The target is RelE, a bacterial toxin. Its site here combines a short strand, neighbouring helices and a loop near the N-terminus, and the binder is a nanobody. All structures and outcomes are computed, not measured: each change is judged by how a predictive model rates the interface.

Target sequence: MSAPDQPYTLTIARSAARALKQNLPEKVAAAVYEFITGVLLENPHRVGKKLSPPLAPAYSARRGTYRVLYLIDEDTRRVQVTAISHRADAYRT

Starting nanobody: EVQLVESGGGLVQPGGSLRLSCAASGFTFSGGYMSWVRQAPGKGLEWIGRIFGSGSTNYNPSLKSLVTISRDNSKNTLYLQMNSLRAEDTATYYCARAEIIEYTLQEIWGQGTTVTVSS

Computed backbone of the complex, before any changes:
Amino acid sequence: MSAPDQPYTLTIARSAARALKQNLPEKVAAAVYEFITGVLLENPHRVGKKLSPPLAPAYSARRGTYRVLYLIDEDTRRVQVTAISHRADAYRT
Amino acid sequence: EVQLVESGGGLVQPGGSLRLSCAASGFTFSGGYMSWVRQAPGKGLEWIGRIFGSGSTNYNPSLKSLVTISRDNSKNTLYLQMNSLRAEDTATYYCARAEIIEYTLQEIWGQGTTVTVSS
Repeated sequence: MSAPDQPYTLTIARSAARALKQNLPEKVAAAVYEFITGVLLENPHRVGKKLSPPLAPAYSARRGTYRVLYLIDEDTRRVQVTAISHRADAYRT
Repeated sequence: EVQLVESGGGLVQPGGSLRLSCAASGFTFSGGYMSWVRQAPGKGLEWIGRIFGSGSTNYNPSLKSLVTISRDNSKNTLYLQMNSLRAEDTATYYCARAEIIEYTLQEIWGQGTTVTVSS
């Protein structure tokens, strides 16, 4: 009843945290931060797709020009973001 | 370090309105979300709602018509507008910030400000 249907907590791998702090464009980093603290934790099974081996059991969620890889731990009700990637080459810079 | 200070509480008559403020420092206000939570005397915590840097909000359905959450990023300040206040809205009101600290999402809480609705 606290937040609407947000039963999961979040952890983030060191490399993904580095991407948020320095590797992503500022607007992308803000959008990723909003996604992984919001809807990802509300419904992690639905906002992404479970990957096939060898990446199983990871999930991938694509949001516009970025993608978030994550693991779901049901025993602890935790989502771990393992990687964040951005498709900068979608627009030539 | 993240610091949150609420203000604007006090005594108000039933039917009145009040705007609470939460001054925030120690983080980039534009990312993540901030929340309002209240605790009535002798009761548990009740979530009011949250607002993201984008301006998107989520509200407790039972309070949605009575409250509005807003933010001013230039002043690092979060607001809670409350209308048509009743005795049951008497509570300590807290703001909170969801922040990624040491690779985990944690909540940082303010000290709270007390609102008393009484004739």

Numbering runs sequentially along each chain, without an antibody scheme. Every replacement is made in the binder, on the running best.

Is binding preserved with R50T, Y103L and L105I? In CDR2, R50 forms a salt bridge with target E42 and a hydrogen bond with target Q6. In CDR3, Y103 and L105 pair backbone to backbone with target I12 and L10, while their side chains contact the strand and helices.

No, predicted binding falls sharply, and no reliable pose emerges. Losing the salt bridge and reshaping the packing could both contribute.

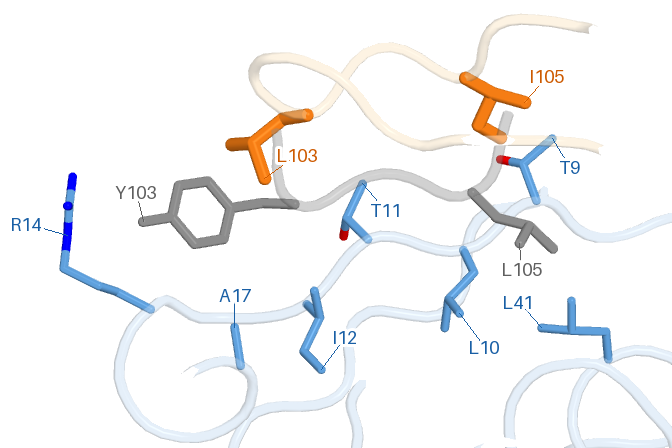
Y103L and L105I are overlaid on the earlier pose near target L10, I12 and R14, with old side chains gray, new ones orange and target residues blue. These views use one predicted model apiece and draw its polar contacts as dashes; the description keeps to bonds found in a majority of the models.

Are G31L and R97Y together affinity-enhancing, affinity-reducing or affinity-neutral? G31 in CDR1 and R97 in CDR3 each only graze target Y33.

They are predicted to be about neutral, and the starting design stays. L31 rests against target A30 and Y33, while Y97 makes no lasting contact. Elsewhere, binder S56 gains a hydrogen bond to target E34 and binder R50 loses its bond to target Q6, so gains and losses may cancel.

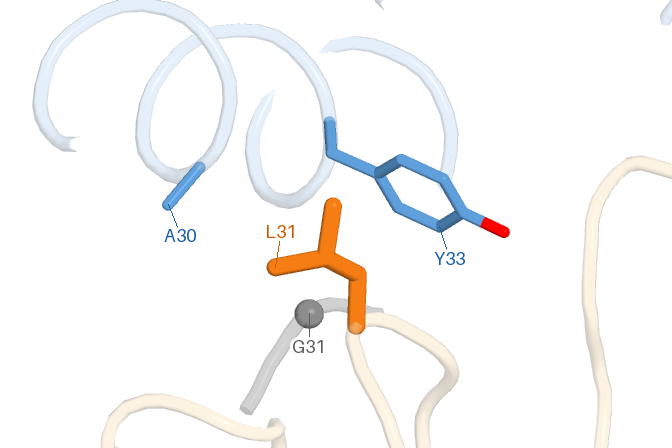
G31L is shown beside target A30 and Y33.

How should the variant with G31D and R50V rank against the running best? G31 brushes target Y33, and R50 engages target Q6 and E42.

It ranks far below in predicted binding and cannot be placed with confidence. Valine cannot form arginine's salt bridge, and the added aspartate may also suit this acidic surface poorly.

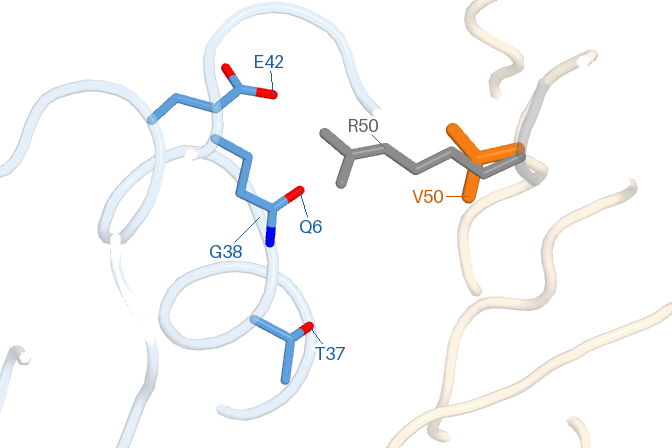
R50V is overlaid on the earlier pose near target Q6 and E42.

Would F29S with E107Q be a step backward? Neither F29 in CDR1 nor E107 in CDR3 touches the target consistently.

No, the model calls it a step forward, and both are kept. S29 and Q107 only skim target Y33 and A3, respectively, but binder I100 now also meets target I12 and I36, and framework W47 reaches target D5. The benefit may be indirect, through how the loops settle.

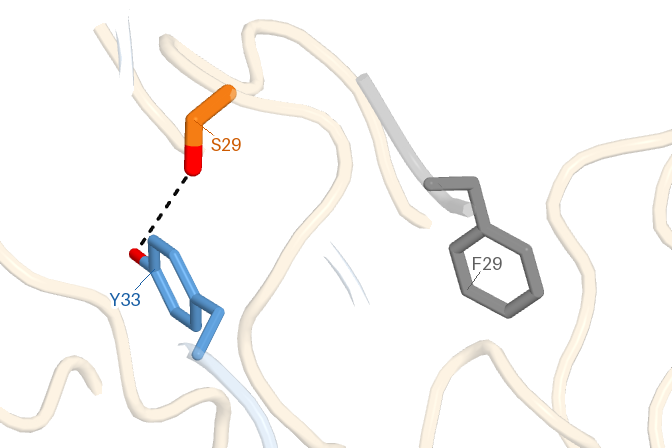
F29S appears near target Y33, with the old binder overlaid on the new pose.

Does binding survive G53A and T57I? Both positions lie in CDR2, and neither holds a target contact.

Predicted binding is preserved and improved, making this the running best. Neither new residue holds a contact either, so the contacts leave the gain unexplained.

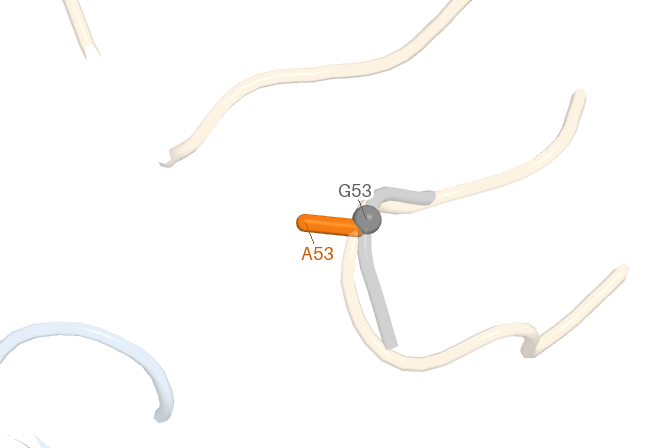
G53A is shown with no target residue close enough to draw.

Do S29F and Q107M raise affinity, lower it or leave it alone? S29 now rests on target Y33, and Q107 lightly touches target M1 and A3.

They lower predicted affinity greatly. Neither new residue keeps a contact, and binder Y33 loses target Q6 and T37 while picking up target P7. The replacements may disturb how the neighbouring interface is seated.

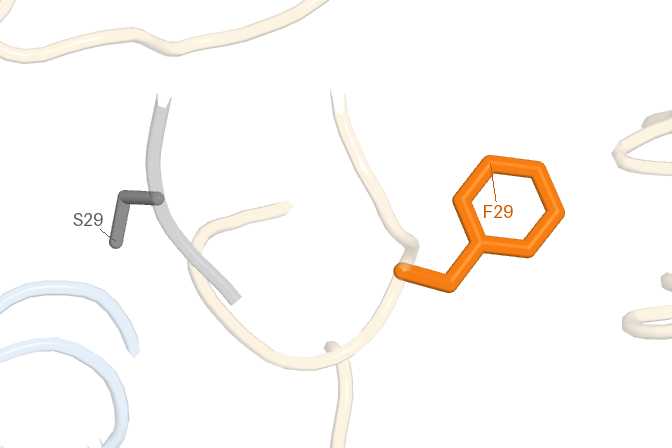
S29F is shown with the old binder overlaid on the new pose and no target residue nearby.

Where does the variant with S29F, G31L and F52Y rank? S29 contacts target Y33, G31 grazes it, and F52 in CDR2 lies against target E34 and G38.

Its modelled binding is far below the running best. The pose shifts: F29 loses contact, L31 meets target A29 and A30, and Y52 keeps target E34 but not G38. Since G31L appeared in a neutral variant, the restored phenylalanine and the added hydroxyl are likelier causes.

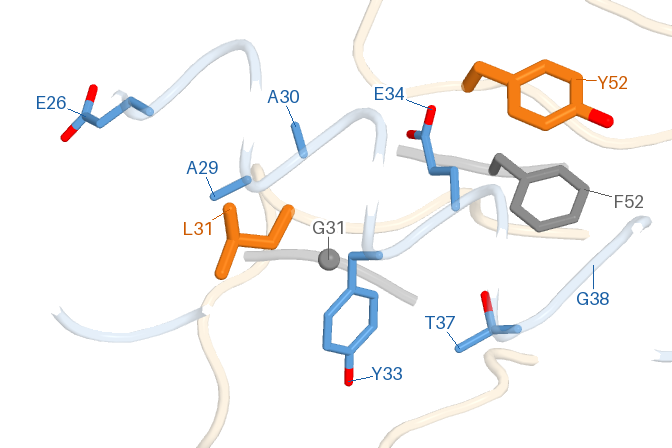
G31L and F52Y are shown with target A29, A30, E34 and G38.

Would R50Q, I100M and L105Y set this binder back? R50 pairs with target E42, and L105 contacts target L10 and T37. I100 in CDR3 nestles among target L10, I12, Y33, I36 and T37, its backbone hydrogen-bonding to that tyrosine.

Yes, predicted binding worsens greatly, with no dependable pose. Glutamine lacks the positive charge, and the CDR3 replacements may fit the hydrophobic surface badly.

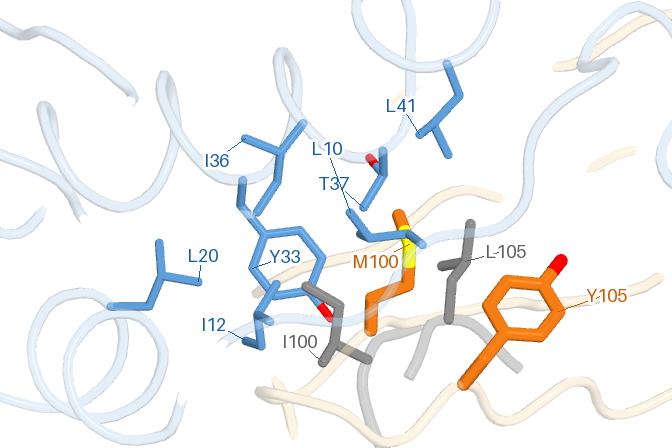
I100M and L105Y are overlaid on the earlier pose near target L10, I12, Y33 and T37.

Is binding retained with G31S and F52R? G31 skims target Y33, while F52 covers target E34 and G38.

No, it is predicted to drop steeply. S31 lies against target Y33, but R52 contacts only target E34, without a salt bridge, and binder S56 loses its hydrogen bond to that glutamate. A flat, nonpolar ring probably suits the helix surface exposed at target G38, although F52R is not tested alone.

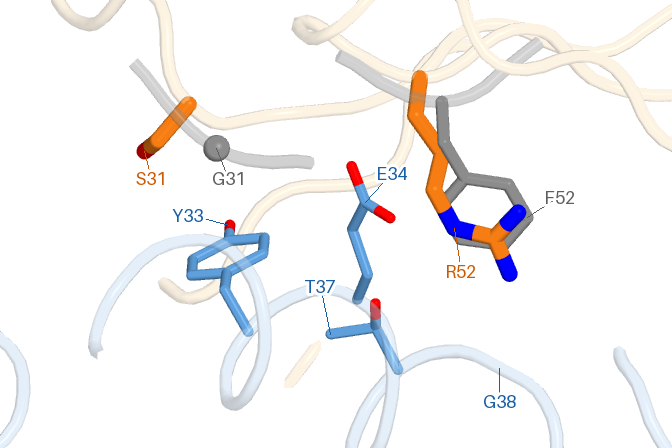
F52R and G31S are shown with target Y33, E34 and G38.

How would you classify the effect of E99Q, I100L and Y103F on affinity? In CDR3, E99 grazes target Y33 and I100 sits between the target's strand and helix. Y103 contacts target I12, R14 and A17, with a hydrogen bond to R14.

It is strongly affinity-reducing in the model. Q99 remains marginal, and F103 keeps its packing and backbone pairing but loses the bond to target R14. L100 keeps target I12 and Y33 but loses L10, I36 and T37. Branching and a single hydroxyl may therefore matter even in conservative replacements.

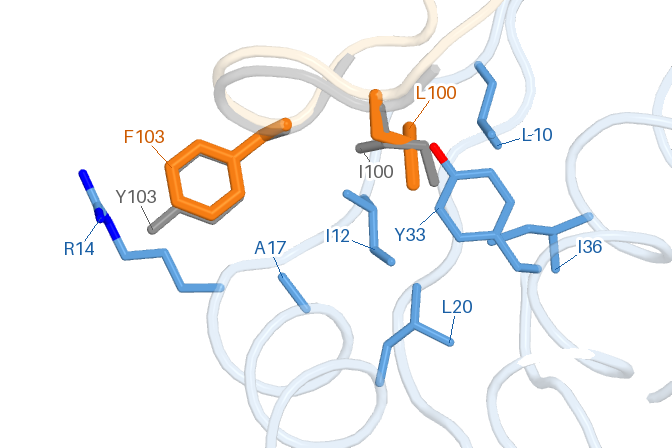
Y103F and I100L are shown with target L10, I12, R14, A17 and Y33.

How does the variant with Y33F and L105W compare with the running best? Binder Y33, in CDR1, hydrogen-bonds to target Q6 and leans on target T37. L105 touches target L10 and T37.

It falls far below in predicted binding, and its placement is uncertain. Phenylalanine lacks the hydrogen-bonding hydroxyl, and tryptophan may be too large for leucine's place.

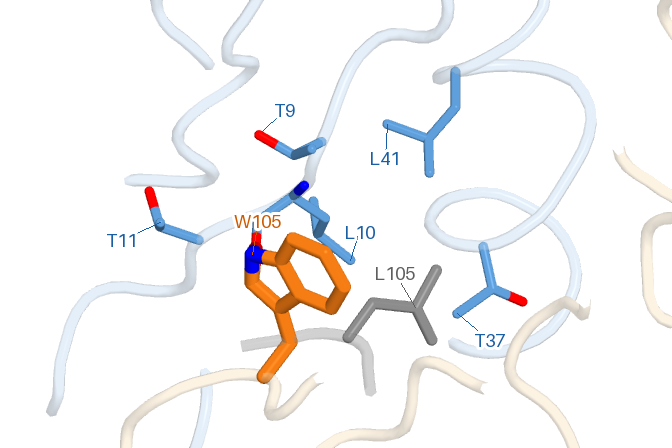
L105W is shown with target L10, T37 and L41.

Would R50H, F52Y and L105T lose ground? R50 supplies the salt bridge to target E42, F52 covers target E34 and G38, and L105 meets target L10 and T37.

Yes, expected binding is much worse, and the model settles on no clear pose. Histidine is shorter than arginine and mostly uncharged, while the other replacements add polarity at packing positions. Any of these could be responsible.

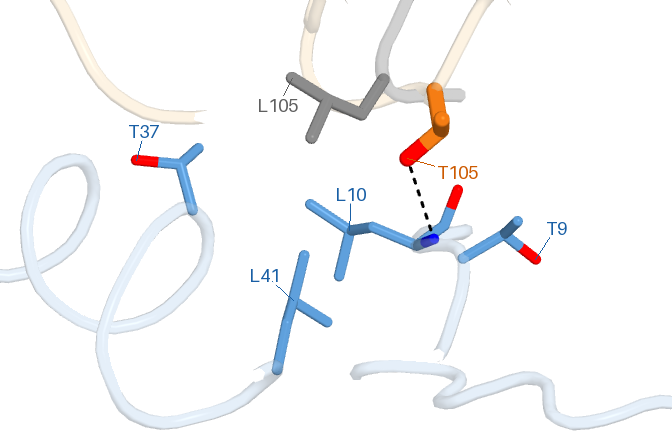
L105T is shown with target T9, L10, T37 and L41.

Does binding hold up with S54T, S56N and E102D? In CDR2, S54 and S56 both hydrogen-bond to target E34. E102 in CDR3 has no stable contact.

It holds and improves in the prediction, so all three are carried forward. T54 and N56 keep the hydrogen bonds and add packing against target E34, with T54 also reaching target A30, although binder I100 loses target I36. Slightly larger polar side chains plausibly fit more closely, but a contribution from D102, still out of contact, cannot be excluded.

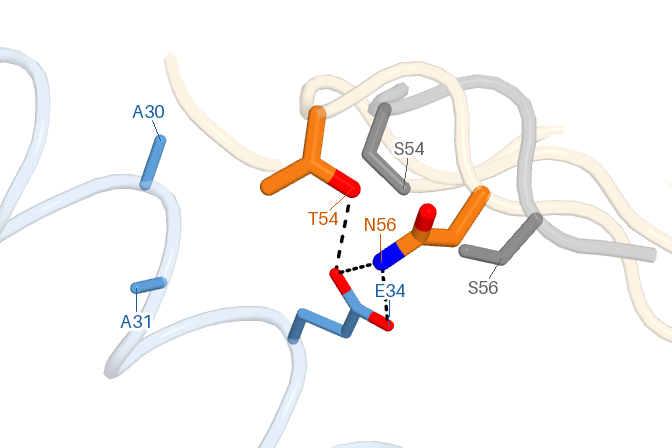
S54T and S56N are shown with target A30, A31 and E34.

Are E99D and I100T enhancing, reducing or neutral for affinity? E99 brushes target Y33. I100 contacts target L10, I12, Y33 and T37, with a backbone hydrogen bond to the tyrosine.

They reduce computed affinity severely. D99 holds no contact, and T100 retains only packing with target I12 and Y33, losing the hydrogen bond. Smaller and more polar, threonine probably fills this hydrophobic space poorly.

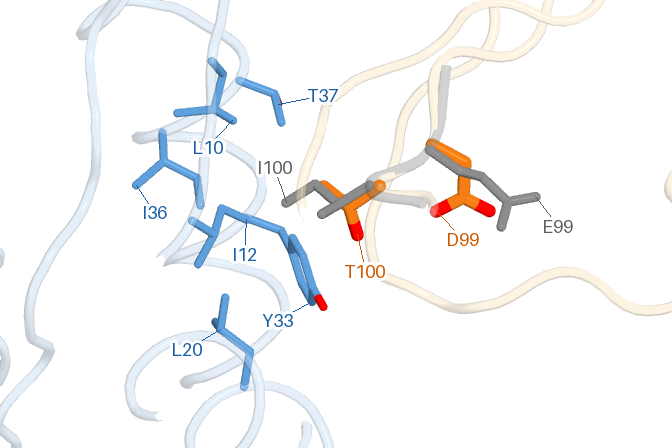
I100T and E99D are shown with target L10, I12, Y33 and T37.

Where should N56R with I100Y be placed relative to the running best? N56 hydrogen-bonds to target E34, and I100 sits among target L10, I12, Y33 and T37.

It belongs far below in predicted binding, with no trustworthy pose. Tyrosine may overcrowd isoleucine's space, and arginine, despite its complementary charge, may be too long for asparagine's role.

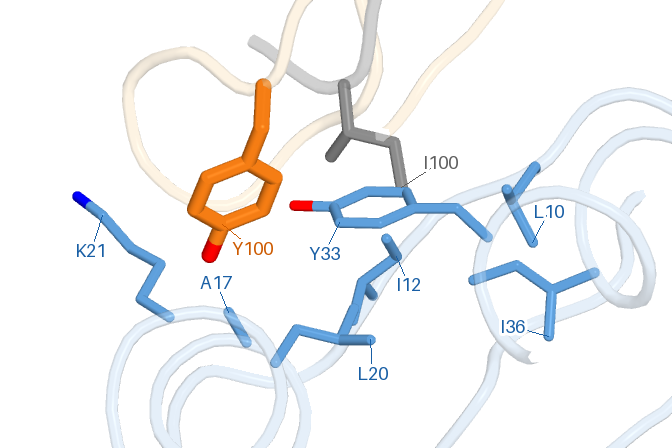
I100Y is shown with target L10, I12, L20 and Y33.

Would G32V and R50H be a backward move? G32 in CDR1 scarcely reaches target Y33, while R50 pairs with target E42.

Yes, modelled binding deteriorates greatly, and the pose is unresolved. Loss of the salt bridge is a likely cause, though valine could also strain a loop shaped around glycine.

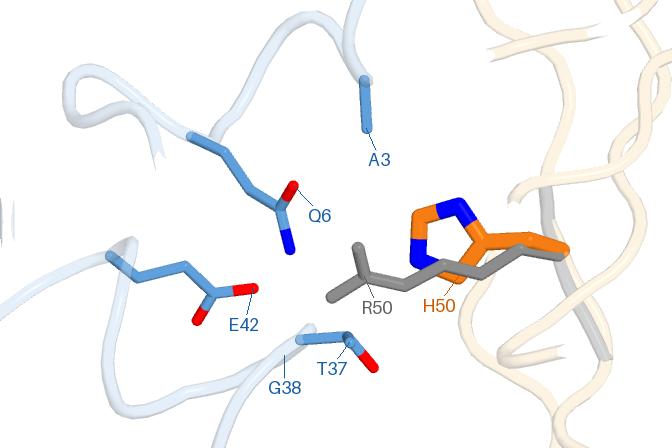
R50H is overlaid on the earlier pose near target Q6, G38 and E42.

Is binding maintained with G31P and R50S? G31 touches target Y33 only faintly, and R50 makes the salt bridge to target E42.

No, it is predicted to be far weaker, without a convincing pose. Serine has neither arginine's reach nor its charge, which may explain the loss, and proline may also constrain CDR1.

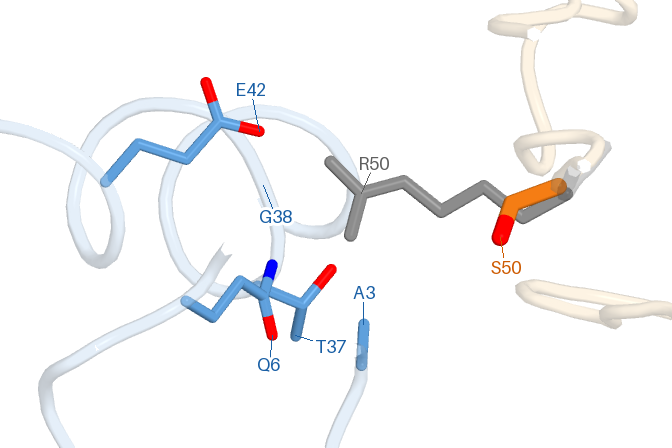
R50S is overlaid on the earlier pose near target Q6, T37 and E42.

The best design overall carries F29S, G53A, S54T, S56N, T57I, E102D and E107Q. Its predicted binding is far better than the starting design's, and its interface is modelled with confidence.

Final nanobody: EVQLVESGGGLVQPGGSLRLSCAASGFTSSGGYMSWVRQAPGKGLEWIGRIFATGNINYNPSLKSLVTISRDNSKNTLYLQMNSLRAEDTATYYCARAEIIDYTLQQIWGQGTTVTVSS

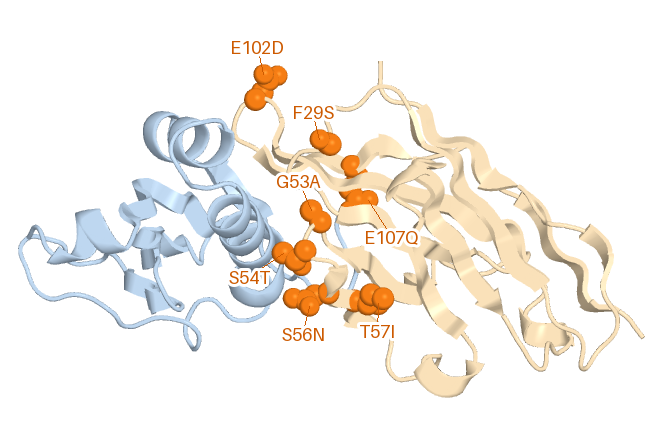
The whole final complex shows the target in pale blue and the binder in pale orange, with side chains that differ from the start as orange spheres.

Against RelE, the predictions favor a CDR3 that pairs its backbone with target L10 and I12 and packs closely alongside. That means isoleucine at binder position 100, between strand and helix, tyrosine at 103 against target I12, R14 and A17, and leucine at 105 against target L10 and T37.

Along the helix, they favor binder R50 opposite target E42, binder F52 over target E34 and G38, and compact hydrogen-bond donors, binder T54 and N56, around target E34. Binder Y33 links target Q6 and T37, while framework W47 supports target P4 and D5. Serine appears preferable to phenylalanine at binder position 29, and changes outside the main contacts can help.

The predictions argue against removing the binder's arginine at 50, making 52 more polar, dropping the hydroxyl at 33, or reshaping 100, 103 or 105. Every variant combines replacements, so these preferences are inferences, best supported at positions 50, 100 and 105, where several different substitutes all accompany large losses in predicted binding.